Researcher: What chemical problem does this site on the phage gp6-like head-tail connector protein from Hyphomicrobiales pose?

Modeller: It is a mostly helical surface where leucines lie among small polar residues and charged side chains, most of them acidic. A binder has to cover nonpolar surface while leaving the neighboring polar groups with partners or access to water. All structures and binding effects discussed here come from computation rather than measurement.

Researcher: The target sequence is: MIVSFETSALRALCASLDAAERELGADDARSLNTILSDIEALDTANEFLELAMDDARVLSSNAIEVAVGREHRAILVPVGVRYRIQPDGSPDWSTVRYLKLTALPPRR

The starting minibinder, 75 residues long, is: NPAGAGGAAGYNLNDAEFERWLRFRKLVLRAIVKYRFPSARALREYVEASPEIAALKREFPDDFEEIVGMFERSQ

In silico complex, binder last:
């Protein structure tokens, strides 16, 4: 899949392991790098959700929340025009091929 | 220990080991998506027949078994 970024600051943070380490700490930066690498290797958001299991969930806003190490979480939204909406209004995640990282908030 | 989804944080890997671990994970996940193996046996046979992946598997055998476990649950 392809990941885009809400802001240039998020893109810059994710483009450099050193930058991510300064912002998130070493362990959470490696966790983020691994999550982005997994998404890149996979074809659909549903495959990512199946691999992540309990570490990821779909929020009521139809965003994916995934644990980033111990102290952070990543918020990913479906983007593009070629994914389907299910009858309950949720995305058909098996048709989602593009995600946008919108935030890296702390876990609490 | 790898904390959360796709984390390697728990392994105490140096930078070079982390890059090899991440490459190994990427190669195995891409193969699963591309070839749609009918069984875990077929996945294992592919990995053993792939010199780069087989070498990385010998370095990270526990991580390989975790990926195989995730693959089997998805069957």

Each mutant is compared with the parent, meaning the best design so far. What does F18Y do in the binder's first helix?

Modeller: Predicted binding is greatly reduced. In the parent, Phe18 rests against target Leu17, Arg30 and Asn33, whereas the mutant has no reliable placement on the target. Tyrosine keeps the ring and adds a hydroxyl, which may lack room or a hydrogen-bond partner here.

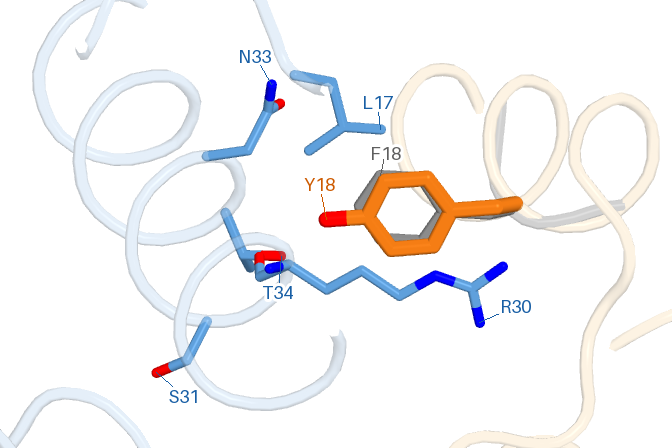
F18Y is laid onto the parent's pose, with the old side chain gray, the new one orange, and target Leu17, Arg30, Ser31, Asn33 and Thr34 blue. Each close-up shows one of several predicted models, with close polar atoms joined by dashes; the text follows the consensus of the predictions, so the two can differ.

Researcher: What about L22M, one turn along that helix?

Modeller: This mutant is a far poorer predicted binder. Leu22 lies against target Thr34 and Ser37, and with methionine the bound arrangement becomes uncertain. Both side chains are nonpolar, so the difference may lie in methionine's longer, unbranched and more flexible shape.

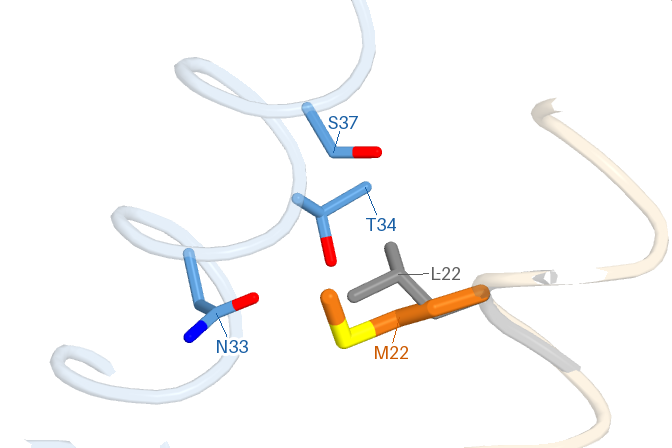
L22M is overlaid on the parent's pose beside target Asn33, Thr34 and Ser37.

Researcher: How does A3D fare, in the binder's N-terminal loop?

Modeller: It is computed to be strongly unfavorable. Neither Ala3 nor Asp3 touches the target consistently, so direct contacts do not explain this. The binder does shift, and the losses include the contact of its Ala5 with target Asp55 and the backbone hydrogen bond from its Asn14 to target Arg30.

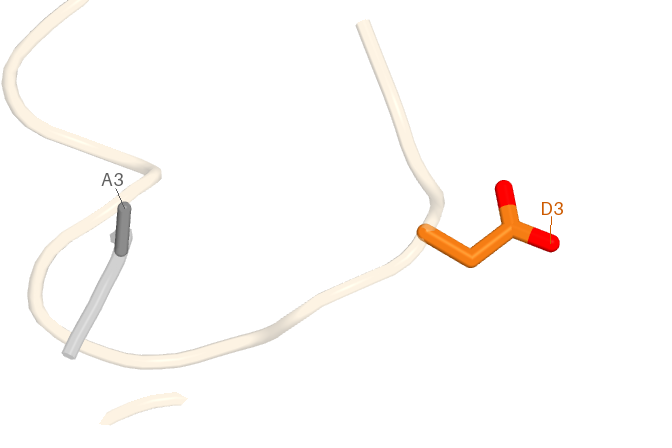
A3D is shown with the parent laid onto the new pose and no target residue near enough to draw.

Researcher: And L22T?

Modeller: Predicted binding is sharply reduced, and no dependable complex emerges. Threonine is shorter and more polar than leucine, so it probably cannot supply the same nonpolar surface against target Thr34 and Ser37.

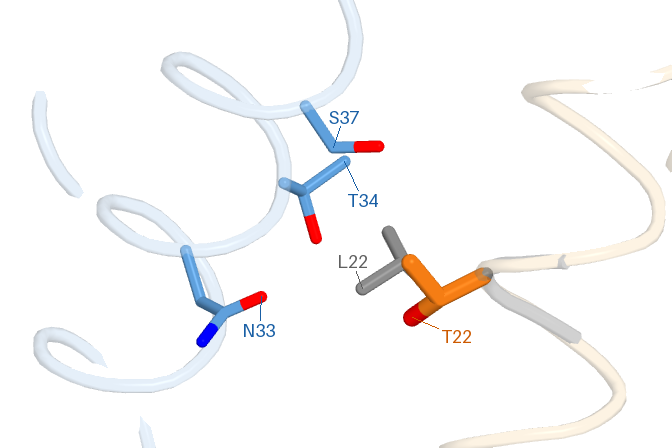
L22T is placed on the parent's pose near target Asn33, Thr34 and Ser37.

Researcher: What happens with M70A, in the binder's fourth helix?

Modeller: The result is a much poorer predicted binder. Met70 reaches target Leu51, and the alanine mutant cannot be positioned with confidence. A methyl group probably falls short of that hydrophobic contact, and the truncation may also loosen the binder's own packing.

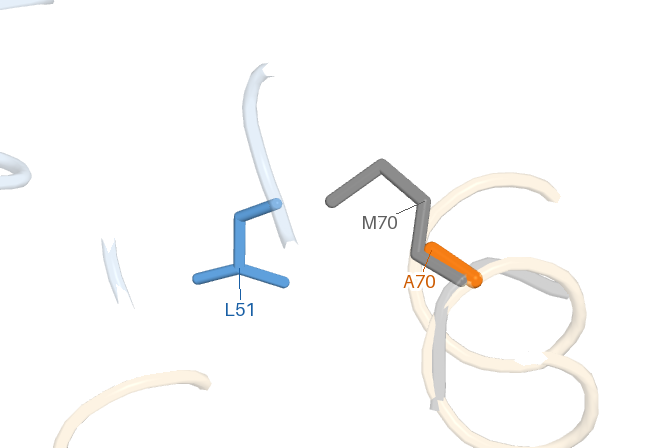
M70A is superimposed on the parent's pose next to target Leu51.

Researcher: What does L22K give?

Modeller: It is computed to be highly unfavorable. Leucine's fit against target Thr34 and Ser37 gives way to an ill-defined complex. Lysine brings a charge that is costly to remove from water, which plausibly suits this close contact poorly.

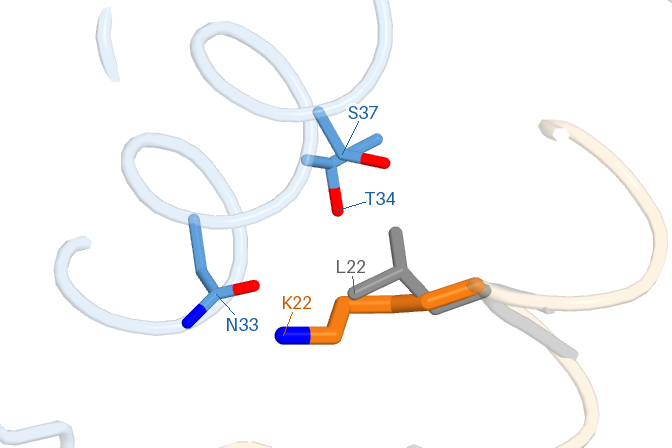
L22K is laid onto the parent's pose by target Asn33, Thr34 and Ser37.

Researcher: And K26D, further along the first helix?

Modeller: Predicted binding is reduced by a large margin. Lys26 forms a salt bridge with target Glu40, while the mutant has no trustworthy pose. Aspartate would remove that attraction and bring a negative charge toward an acidic surface, so repulsion is a likely contributor.

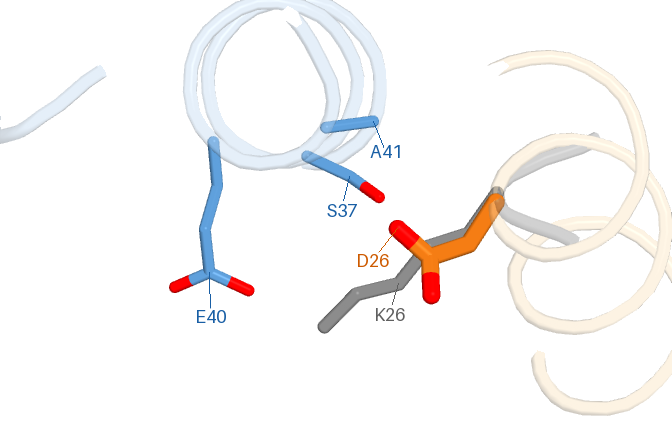
K26D is overlaid on the parent's pose with target Ser37, Glu40 and Ala41.

Researcher: How does F18V compare with the parent?

Modeller: It is a far poorer predicted binder, with no secure placement. Valine is hydrophobic but probably too short to replace the ring against target Leu17, Arg30 and Asn33.

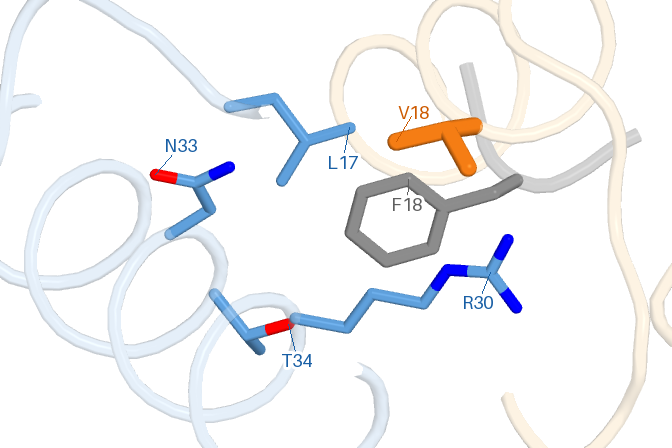
F18V is shown with target Leu17, Arg30, Asn33 and Thr34.

Researcher: What is the effect of L22N?

Modeller: Predicted binding is greatly reduced, and the binder's position is unresolved. Asparagine roughly shares leucine's branched outline but ends in a polar amide. That suggests the contact with target Thr34 and Ser37 needs nonpolar character as well as shape.

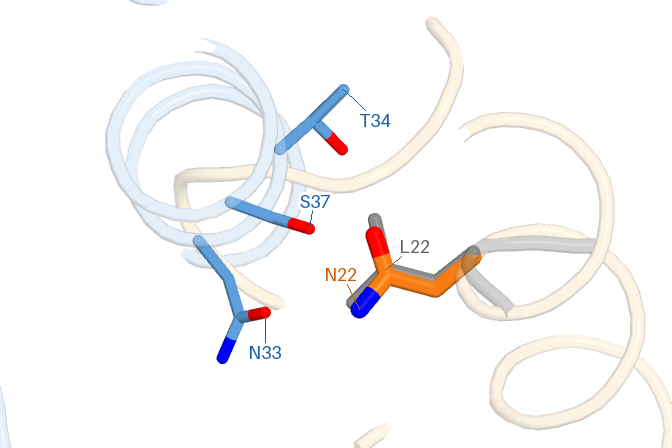
L22N is set on the parent's pose alongside target Asn33, Thr34 and Ser37.

Researcher: And L22I?

Modeller: Predicted binding is essentially unchanged, so the parent keeps leucine. Ile22 meets target Thr34 and Ser37 as Leu22 does, suggesting that a branched hydrocarbon of this size is what fits.

Elsewhere, binder Gly7 gains a backbone hydrogen bond to target Ser31, binder Leu29 meets target Ala41, and binder Arg36 pairs with target Asp43. Binder Asp15 moves away from target Glu21, binder Phe18 leaves target Asn33, and the salt bridge from binder Lys26 to target Glu40 disappears. That bridge therefore seems dispensable, at least when other contacts form.

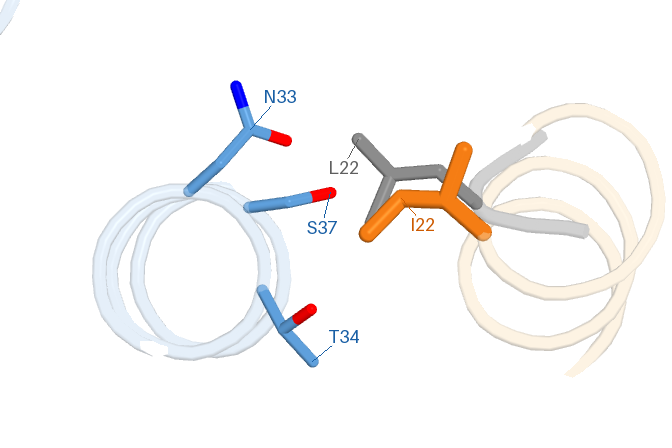
L22I is shown beside target Asn33, Thr34 and Ser37.

Researcher: What about L22R?

Modeller: This substitution is computed to be very unfavorable, and it yields no convincing complex. As with lysine, a long charged side chain seems a poor replacement for compact hydrocarbon against target Thr34 and Ser37.

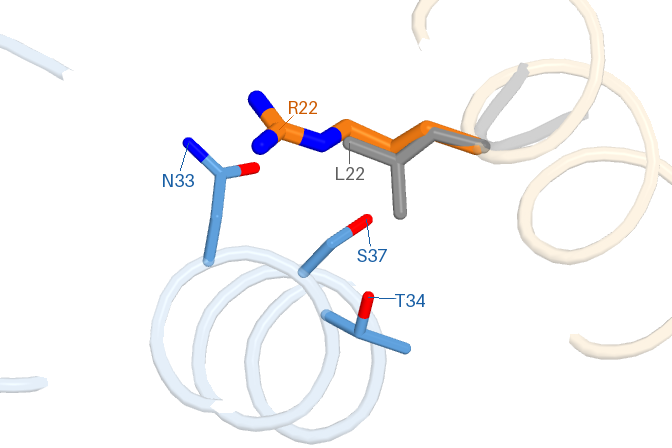
L22R is superimposed on the parent's pose near target Asn33, Thr34 and Ser37.

Researcher: How does F18L fare?

Modeller: It makes a much poorer predicted binder, whose placement is uncertain. Leucine is larger than valine, yet it apparently cannot reproduce the broad, flat face that phenylalanine offers target Leu17, Arg30 and Asn33.

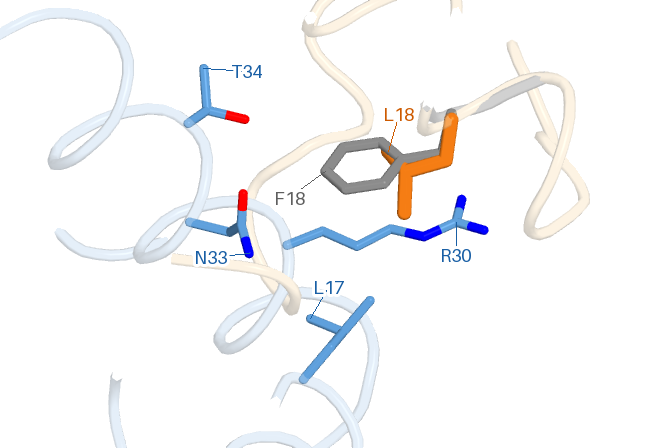
F18L is laid onto the parent's pose with target Leu17, Arg30, Asn33 and Thr34.

Researcher: What does D15S do, at the start of the first helix?

Modeller: Predicted binding is improved, and this mutant becomes the parent. Asp15 forms a salt bridge with target Arg30 but also sits near the negative charge of target Glu21. Ser15 only grazes Arg30. The contact of binder Ala5 with target Asp55 is lost too, as is the backbone hydrogen bond from binder Asn14 to target Arg30.

Relief of repulsion may outweigh those losses, and serine generally suits the start of a helix. A salt bridge has to be judged together with the other charges around it.

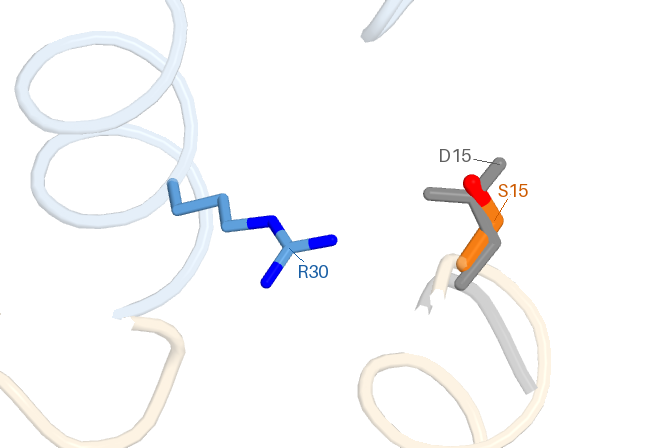
D15S is shown next to target Arg30.

Researcher: With Ser15 carried forward, what does L13S do in the preceding loop?

Modeller: Predicted binding is severely reduced. Leu13 makes a backbone hydrogen bond to target Arg30, whereas Ser13 has no lasting target contact and the binder sits differently. Serine has the same backbone groups, so that bond alone does not explain the result. The leucine side chain may help hold the loop in shape.

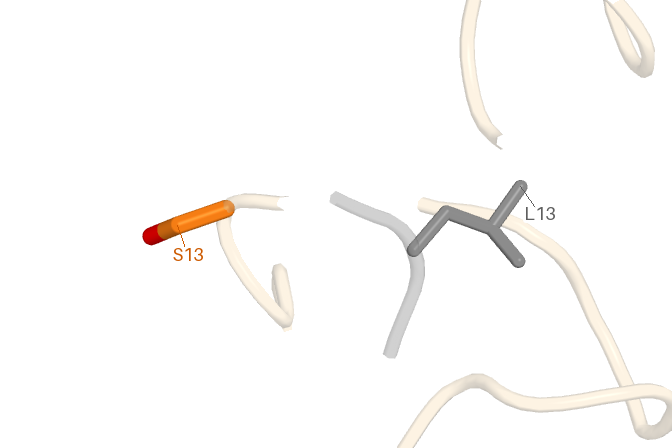
L13S is shown with the parent laid onto the new pose and no target residue within drawing range.

Researcher: And F18G?

Modeller: It is computed to be strongly unfavorable. In this parent Phe18 lies against target Leu17 and Arg30. Gly18 makes no persistent contact, and the binder adopts another pose. Removing the side chain sacrifices the packing surface and may also destabilize the helix.

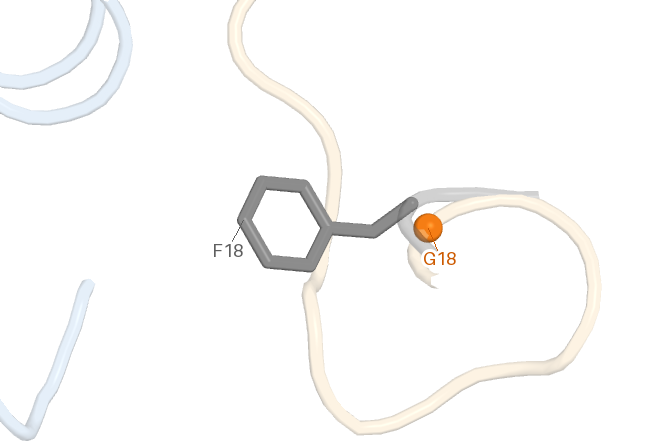
F18G is shown with the parent overlaid on the new pose and no target residue close enough to include.

Researcher: What does L22K give in the Ser15 parent?

Modeller: It is again a far poorer predicted binder. In place of leucine's contacts with target Thr34 and Ser37, Lys22 forms a salt bridge with target Glu40 in a different binding arrangement. The new charge pair apparently does not repay the loss of the original fit.

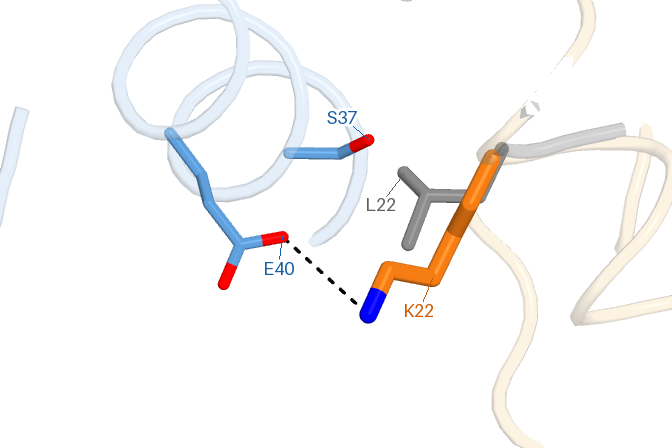
L22K is shown with target Ser37 and Glu40, with the parent laid onto the new pose.

Researcher: What about F18H?

Modeller: Predicted binding is reduced, though less drastically than with the other substitutions at this position. The pose changes, and His18 merely brushes target Asn33, where Phe18 rests on target Leu17 and Arg30. A flat ring may preserve some of phenylalanine's value, but histidine's is smaller and more polar.

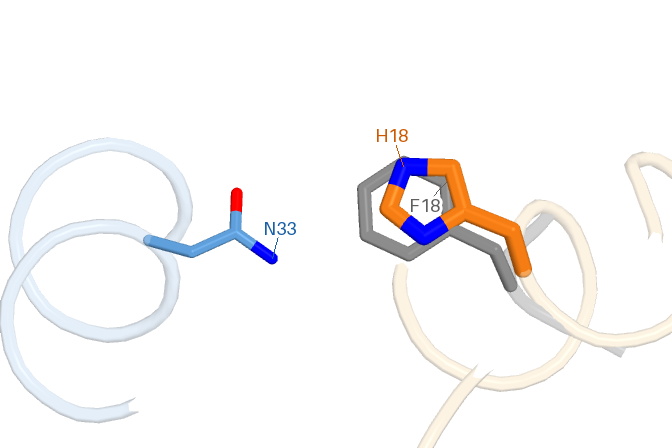
F18H is shown near target Asn33, with the parent superimposed on the new pose.

Researcher: How does V33F fare, toward the far end of the first helix?

Modeller: It is a better predicted binder and becomes the parent. Val33 touches target Leu42 and Asp43, while Phe33 keeps Leu42 and extends to target Glu47, Glu50 and Leu51. The larger ring probably covers more of the leucines and the nonpolar stems of the glutamates.

Binder Arg36 also gains a salt bridge with target Glu50, and binder Lys26 settles against target Ala41. In exchange, binder Leu22 loses target Ser37 and binder Leu29 loses target Asp38. Some of the benefit may come from this wider adjustment.

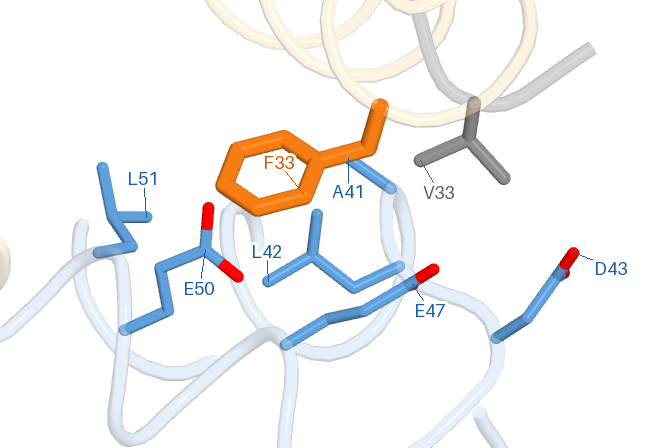
V33F is shown among target Ala41, Leu42, Asp43, Glu47, Glu50 and Leu51.

Researcher: With Ser15 and Phe33 in place, what does Y11F do in the N-terminal loop?

Modeller: It leaves predicted binding about the same, and the parent keeps tyrosine. Both rings lie against target Asp27, which suggests that the hydroxyl contributes little here.

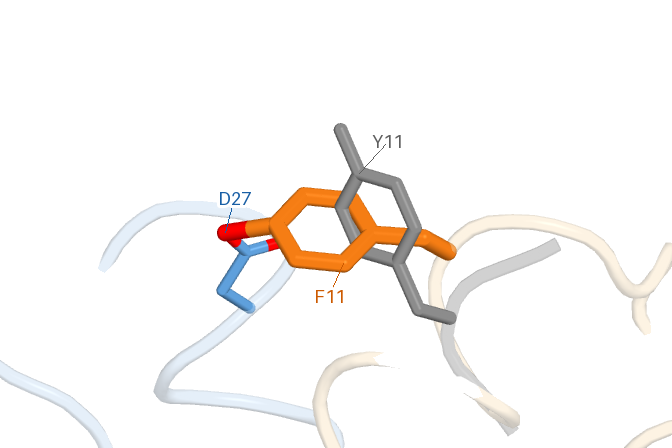
Y11F is shown beside target Asp27.

Researcher: Which design is best overall?

Modeller: The one carrying D15S and V33F. It is a far better predicted binder than the starting design, and its interface is modelled with confidence.

Its sequence is: NPAGAGGAAGYNLNSAEFERWLRFRKLVLRAIFKYRFPSARALREYVEASPEIAALKREFPDDFEEIVGMFERSQ

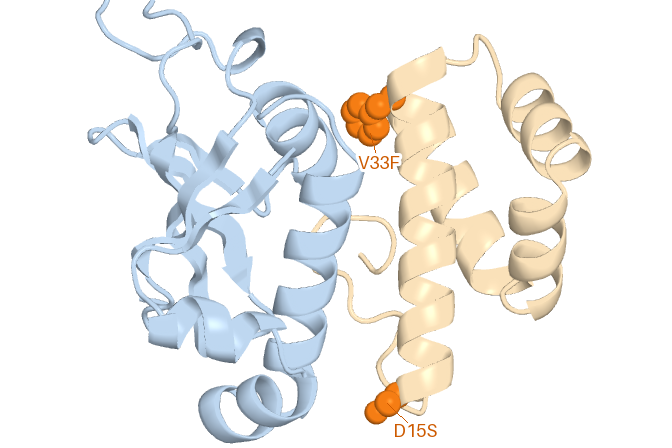
The whole final complex is shown with the target pale blue, the binder pale orange, and the side chains from D15S and V33F as orange spheres.

Researcher: What does this target want from a binder?

Modeller: The predictions favor a first helix with closely fitted nonpolar side chains. That means phenylalanine at position 18 against target Leu17, Arg30 and Asn33, leucine or isoleucine at 22 against target Thr34, and phenylalanine over valine at 33, by target Leu42 and Leu51. Outside that helix, they favor keeping binder Met70 against target Leu51 and binder Leu13 in the loop beside target Arg30. Either tyrosine or phenylalanine serves at 11.

Around this packing, the modelled interface answers acids with positive charges: binder Arg25, Lys26 and Arg36 pair with target Asp38, Glu40 and Glu50, respectively. Binder Trp21 and Leu29 add contacts with target Thr34 and Leu51, though no substitution tests them or those arginines. At 15, neutral serine is preferred to aspartate.

The predictions argue against aspartate at 3 or 26, serine at 13 and alanine at 70. They also disfavor smaller or more polar replacements for Phe18, and polar, charged or long flexible side chains at 22.